# Shaping a minibinder for an acetyl xylan esterase domain

The target is an acetyl xylan esterase domain-containing protein, and the sequence here may be just one domain of it. Its binding site lies near the end of that sequence, where a strand is flanked by helices.

Target sequence: MWKVSQAMCYGNAIIFWVIDMKPSDIHSFWSETIDRLGDVPINAAVKLNENLSDREFATYDVVISSYENVRLRGWYSVPTDISEERRGPGILAVPGYQGNKSIPTQLVVAGYCVFTLFPRGQGESVSEWSLDTGTKLTYHIEDKHHYYYRGAYLDCIRGLDFLQSRDEVIPDRLGMWSRSQGGGFTLATAALDNRLNVAVAEEPFLCNFPVAVDLESSPYSELREYLSQNPEARPLVLDTLSYFDQLNLVSGIHCPTLVNIGMRDQTCPRETIEPVFKEIPSIKSLCIYPELNHSPCTDFSNHASDWIRRYI

Starting minibinder: MTEDEKLAKELLEFAREKGSTSQNLDELIEEFMRLKGKKIGDYEFYLYKTYKVEVKDITVRKIN

Structure prediction before any mutation:
């Protein structure tokens, strides 16, 4: 695989290749970040939520501490026939960019202990921490150390810590399956944390930023708007993004990984996702849907359920 | 036809002969690769799907 830093070529016929160079220190950046999370006690609080429970599973409200002591909320759902004596695999689920998510109850009924986690500033976790300005995608985008996704990626890793701490969870049988922003979180988590046995990234976001920063569809268009108002910041913005780009992270994935693309998807289009898929070194498959836009589809959900079952 | 293209064509024929669904396709791929004496991890799979559960086309690329 080449990592090309071709000079921005002059010439009317030359596509300006702003190559998202893999930062030489990307591994130490993330190693240091993960070490800092390790200094934060998880301090989990777990309480039955009868309204989100039924005869087939119990759901608990969860509060945990994460990177820089930010508190996170989520829902932990356990099949009624799972216990310390009859343990089950664990699955982490996280939201798309808008921050809301339902419990994937079909996974719980299939026998998985599912943690539906809201990263900082999203969904249920907004009450614990929220942005003071701007949007998640642009929050401190000129400073890699304070960029929104530094904390948010660690929140996903902390979600695995929570699952692994549960006596009813088989500690070496963890998976992650999420869509859009959640797909980006899934790829990043699999790349940074080798505890995942299986990953499913559905139409993933946060991919191939050198291409994505110029896309017109929300939410990538937030980057385009930011750069139109701050044109001189483009090199610094692309440098920050290069630490969080799945294109630069997925070479660290070791688990079987399933990805899909909708060919009518204008939000997370094929040109952002396929280059990332090619960089995944593990067992992998790409499902391509010629007529699908940025939407879930039943065929992929069935395929992904089987993928999870086979590799978790 | 390249070796990869031949392998993909044979895999697609195998999957169709066995009656692939969204829930057994990966099992069929694994079985096929084992019969061909090939490691599934040496390949990346591109599975073209329609709104029907049947796989329409498969391409593969050897990566190891």
């Amino acid at each position: 695989m080449w990592k090309v830093s071709q000079a921005m070529c002059y010439g009317n016929a030359i596509i300006f290749w702003v190559i998202d160079m893999k930062p030489s220190d990307i591994h130490s950046f993330w190693s240091e970040t993960i070490d800092r999370l390790g200094d934060v006690p998880i301090n989990a609080a777990v309480k039955l939520n009868e309204n989100l429970s039924d005869r087939e599973f119990a759901t608990y409200d969860v509060v945990i501490s994460s990177y820089e002591n930010v508190r996170l909320r989520g829902w932990y759902s356990v099949p009624t026939d799972i216990s310390e004596e009859r343990r089950g695999p664990g699955i982490l689920a996280v939201p798309g960019y808008q921050g809301n998510k339902s419990i994937p109850t079909q996974l719980v009924v299939a026998g998985y202990c599912v943690f539906t986690l809201f990263p900082r500033g999203q969904g249920e976790s907004v009450s614990e921490w929220s942005l003071d300005t701007g949007t998640k995608l642009t929050y401190h985008i000129e400073d890699k150390h304070h960029y929104y996704y530094r904390g948010a990626y660690l929140d996903c890793i902390r979600g695995l810590d929570f699952l692994q701490s549960r006596d009813e969870v088989i500690p070496d049988r963890l998976g992650m399956w999420s869509r859009s922003q959640g797909g980006g979180f899934t790829l990043a988590t699999a790349a940074l944390d080798n505890r995942l046995n299986v990953a499913v990234a559905e139409e993933p976001f946060l991919c191939n930023f050198p291409v994505a920063v110029d896309l017109e569809s929300s939410p990538y268009s937030e980057l385009r708007e930011y750069l139109s108002q701050n044109p001189e910041a483009r090199p610094l913005v692309l440098d920050t993004l290069s630490y969080f780009d799945q294109l630069n992270l997925v070479s660290g994935i070791h688990c079987p990984t399933l990805v899909n693309i909708g060919m009518r998807d204008q939000t997370c289009p094929r040109e952002t996702i396929e280059p990332v898929f090619k960089e995944i070194p593990s067992i992998k498959s790409l499902c391509i849907y010629p007529e699908l836009n940025h939407s879930p589809c039943t065929d992929f959900s069935n395929h992904a359920s089987d993928w999870i079952r086979r590799y978790i | 036809m390249t070796e990869d293209e031949k392998l993909a064509k044979e895999l697609l024929e195998f999957a169709r002969e066995k009656g692939s669904t969204s829930q057994n396709l990966d099992e069929l791929i694994e079985e096929f690769m084992r019969l061909k004496g090939k490691k599934i991890g040496d390949y990346e799979f591109y599975l073209y799907k329609t709104y029907k559960v049947e796989v329409k086309d498969i391409t593969v690329r050897k990566i190891n």

Binder positions run from 1 to 64, so every three-digit residue belongs to the target. None of these binders has been made or tested, and all structures and binding effects are predictions. Each design is compared with the parent sequence, meaning the best one so far.

## 1. E27K

Does E27K cost us anything in binding? Yes, predicted binding drops sharply. Both side chains only graze target R310 from the binder's second helix. A positive charge near that arginine may be unwelcome, but the contacts hardly explain so large a loss.

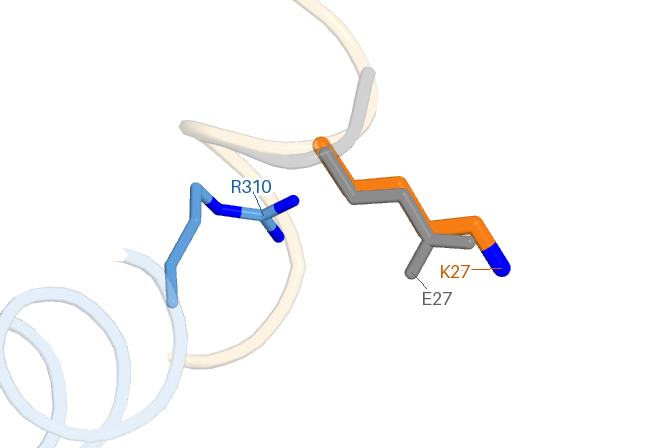
E27K beside target R310, with the old side chain gray, the new one orange and the target blue. Here and below, any dashes link polar atoms that lie close in one sampled model; the text goes by what most predictions agree on, which may be fewer bonds.

## 2. D26T

Does D26T give the target a stronger partner than the parent sequence? No, a far weaker one is predicted. In the same helix, D26 hydrogen-bonds to target H303 and rests against H303 and W307. Threonine removes a negative charge near target D306, which sounds helpful, yet the variant has no reliable bound structure to interpret.

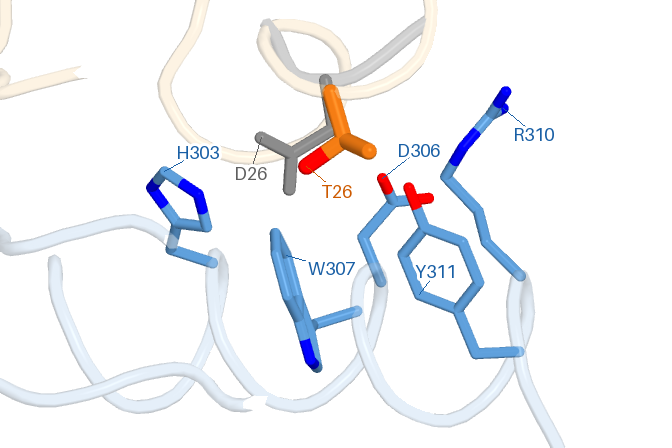
D26T overlaid on the earlier pose, near target H303, D306 and W307.

## 3. E44I

Could E44I give the binder a tighter hold? No, the modelled hold is much looser. On the binder's first strand, E44 lies against target F277 and forms a salt bridge with K284. Isoleucine cannot supply that charge pair, which may be why the variant finds no convincing placement.

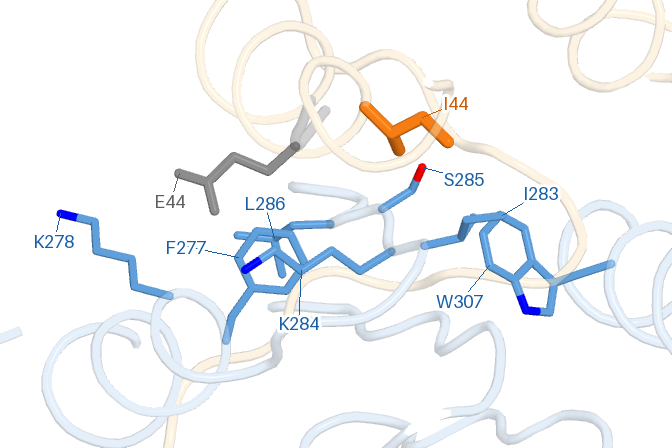
E44I overlaid on the earlier pose, near target F277, K284 and L286.

## 4. D26T/E27K/Y51Q

Is any binding lost with D26T/E27K/Y51Q? No, predicted binding improves, and this becomes the parent sequence. T26 keeps the hydrogen bond to target H303 and nestles against W307, R310 and Y311. K27 now leans on R310, and binder L25 picks up H303. In a binder loop, Y51 only skims target E291, whereas Q51 meets L292 and C297.

D26T and E27K each do badly alone, so context matters. Y51Q is never tried alone, leaving us unable to say whether it rescues them or they help each other.

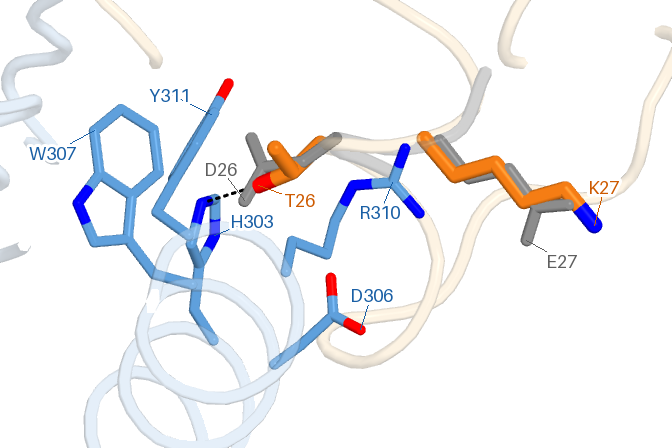
D26T and E27K with target H303, W307, R310 and Y311.

## 5. T50A

Does T50A make the binder a stronger partner? No, it is predicted to be weaker. Threonine and alanine both make only glancing contact with target Y289 and D299, so the interface offers no clear explanation. Perhaps threonine helps shape the binder's own loop.

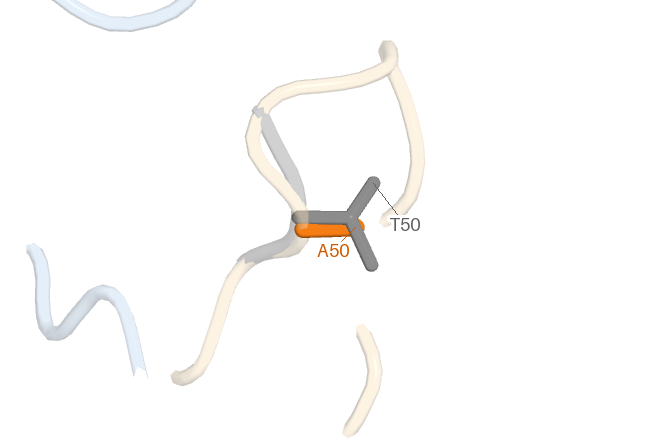
T50A, with no target residue close enough to draw.

## 6. Y48V/T50Y/Q51L

Could Y48V/T50Y/Q51L tighten the grip? No, the computed grip is far looser, with no dependable docking arrangement. Binder Y48 hydrogen-bonds to target R270 and sits against I288, and a valine side chain cannot make that bond. The loop also gains bulk at 50 and loses a polar group at 51, so the blame cannot be assigned to one mutation.

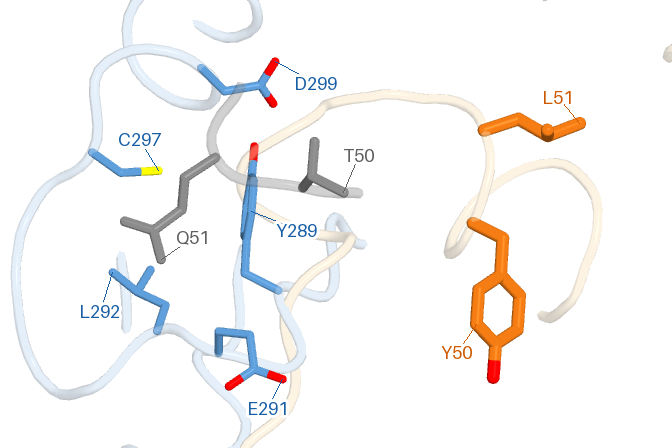
T50Y and Q51L overlaid on the earlier pose, near target Y289, L292, C297 and D299.

## 7. R61K

Does R61K carry a cost? No, predicted binding holds about level, and the parent sequence stays. On the binder's second strand, R61 just brushes target K278, while lysine makes no lasting contact. A conservative swap at the rim plausibly has little to disturb.

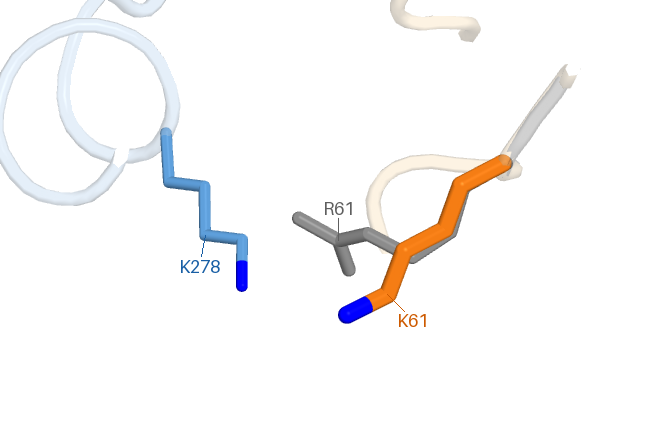
R61K beside target K278.

## 8. E30P

Would E30P offer the target a stronger partner? No, the prediction is a much weaker one. Binder E30 forms a salt bridge with target R310 and a hydrogen bond with Y311. Proline can make neither and tends to disrupt helices. Either effect could explain why the variant's position on the target is uncertain.

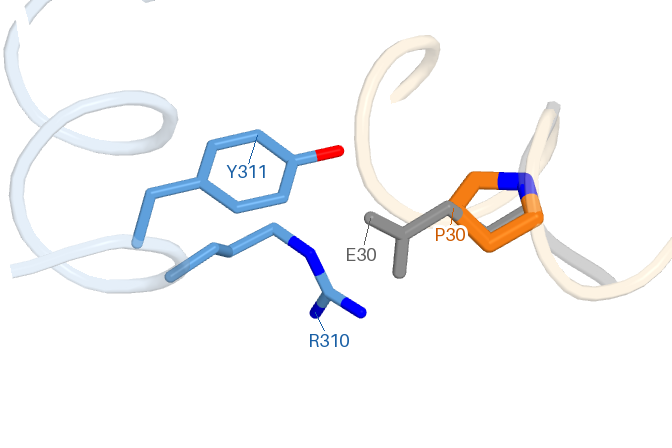
E30P overlaid on the earlier pose, beside target R310 and Y311.

## 9. S22I/K27E/Y46F

Might S22I/K27E/Y46F hold the target more tightly? No, the expected hold is far looser, and no trustworthy complex emerges. In the parent sequence, S22 hydrogen-bonds to target N302, K27 rests on R310, and Y46 lies among E274, F277, L286 and I288. The mutations strip hydroxyls from 22 and 46 and reverse the charge at 27, but their effects cannot be separated.

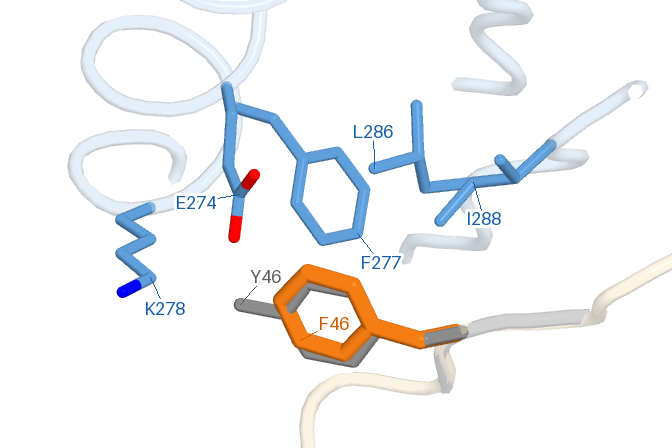
Y46F among target E274, F277, L286 and I288.

## 10. Q51D

Do we give up any binding with Q51D? No, there is a large predicted gain, and the mutation is carried forward. Glutamine's packing against target L292 and C297 gives way to a hydrogen bond from aspartate to the backbone of D299. A carboxylate is a good acceptor for a backbone NH, and the shorter side chain may place it well.

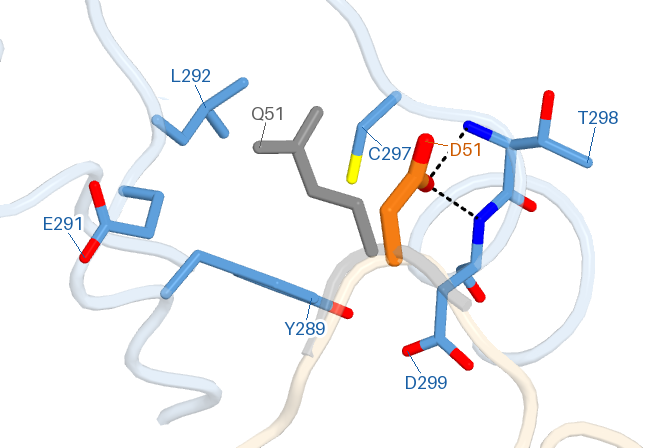
Q51D near target L292, C297 and D299.

## 11. Q23Y

Does Q23Y produce a stronger partner than the parent sequence? No, it is computed to be far weaker. The binder's loop residue Q23 scarcely reaches target N302 and D306, so lost contacts explain little. A bulky ring might crowd the loop, though the modelled complex is too uncertain to tell.

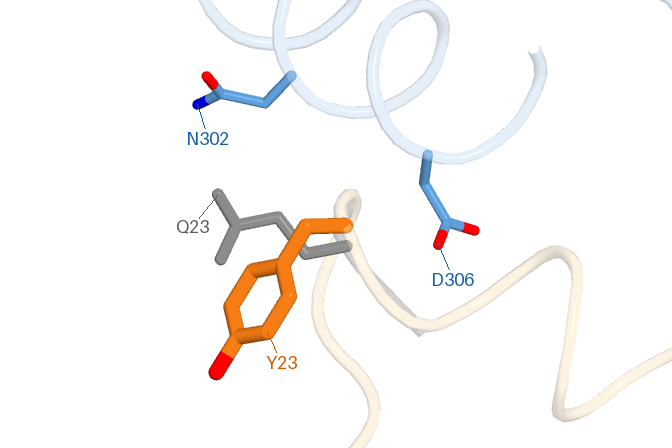
Q23Y beside target N302 and D306.

## 12. V53G

Could V53G firm up the binder's hold? Yes, the predicted hold is tighter, giving a new parent sequence. Neither residue does more than graze target D299, but elsewhere binder S22 gains a hydrogen bond to it. Glycine's flexibility may let the loop relax and the binder settle differently.

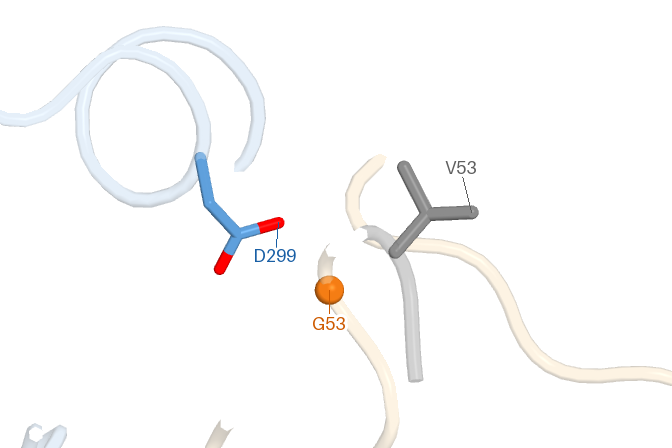
V53G near target D299.

## 13. S22T/Q23S/K49L

Does S22T/Q23S/K49L cost us anything? Yes, predicted binding falls. T22 preserves the hydrogen bond to target D299, and position 23 stays peripheral. L49 keeps lysine's backbone pairing with I288 and its packing against C287 and Y289, but loses the salt bridge to D299 and the hydrogen bond to H303. Binder T26 also loses its bond to H303. That makes K49L a likely contributor, although no design isolates it.

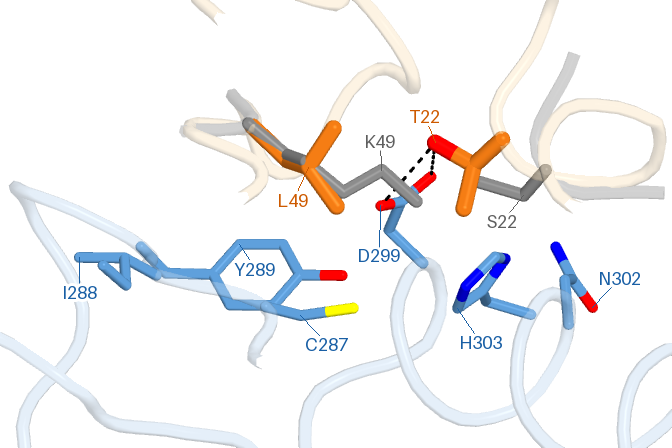
K49L and S22T with target C287, Y289, D299 and H303.

## 14. L47D/D51E/R61L

Does the target get a stronger partner from L47D/D51E/R61L? No, a far weaker one is expected. D47 retains the backbone pairing and adds a hydrogen bond to target S285, but gives up leucine's contact with C287. E51 reaches L292 and C297, whereas D51 in this parent only skims Y289 and D299. L61 loses arginine's faint touch on K278, and binder E30 no longer packs against R310. Putting a charge in leucine's nonpolar spot is a plausible culprit, but the mutations come together.

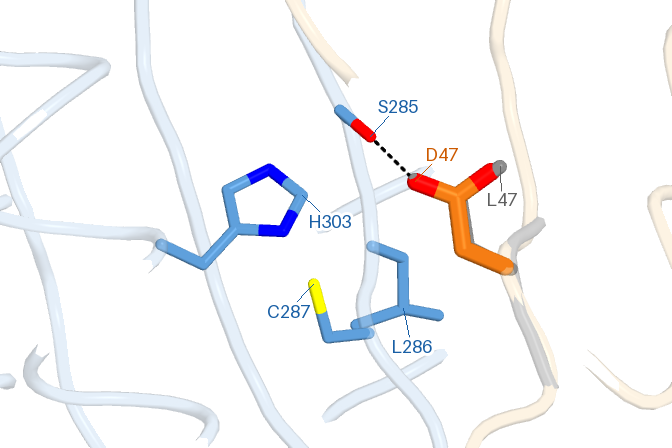
L47D with target S285, L286, C287 and H303.

## What this target wants

The best sequence is design 12, which carries D26T/E27K/Y51D/V53G and is predicted to bind far better than the start, in a confidently modelled complex.

Final sequence: MTEDEKLAKELLEFAREKGSTSQNLTKLIEEFMRLKGKKIGDYEFYLYKTDKGEVKDITVRKIN

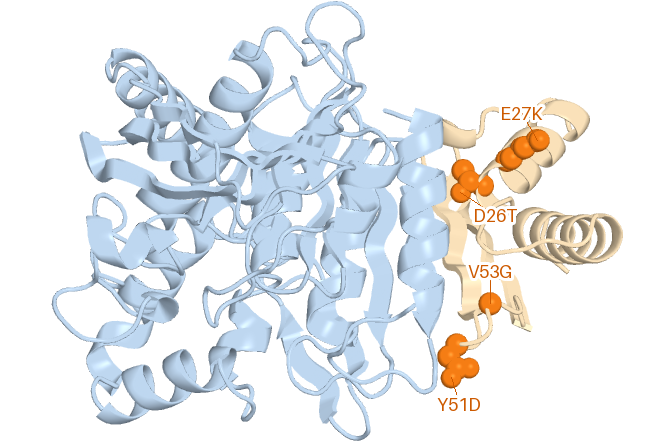
The final complex, with the target pale blue, the binder pale orange and side chains that differ from the start as orange spheres.

The predictions favor a binder strand whose backbone, at F45, L47 and K49, pairs with target L286 and I288. Nonpolar or aromatic side chains at 40 and 46–48 supply packing, with Y48 also bonding to R270. Charges secure the strand's ends, E44 meeting target K284 and K49 meeting D299.

Against the target's last helix, they favor a small hydroxyl-bearing residue at 22, leucine at 25 against H303, and glutamate at 30 for R310 and Y311. T26 and K27 are supported only as a set, alongside a change at 51. In the loop, aspartate at 51 and glycine at 53 are preferred, although neither is a firm contact in the final complex.

The predictions argue against removing the salt bridges, putting proline at 30 or, more tentatively, placing a charge at 47. They also disfavor tyrosine at 23 and alanine at 50, so a position with little target contact is not necessarily free to change.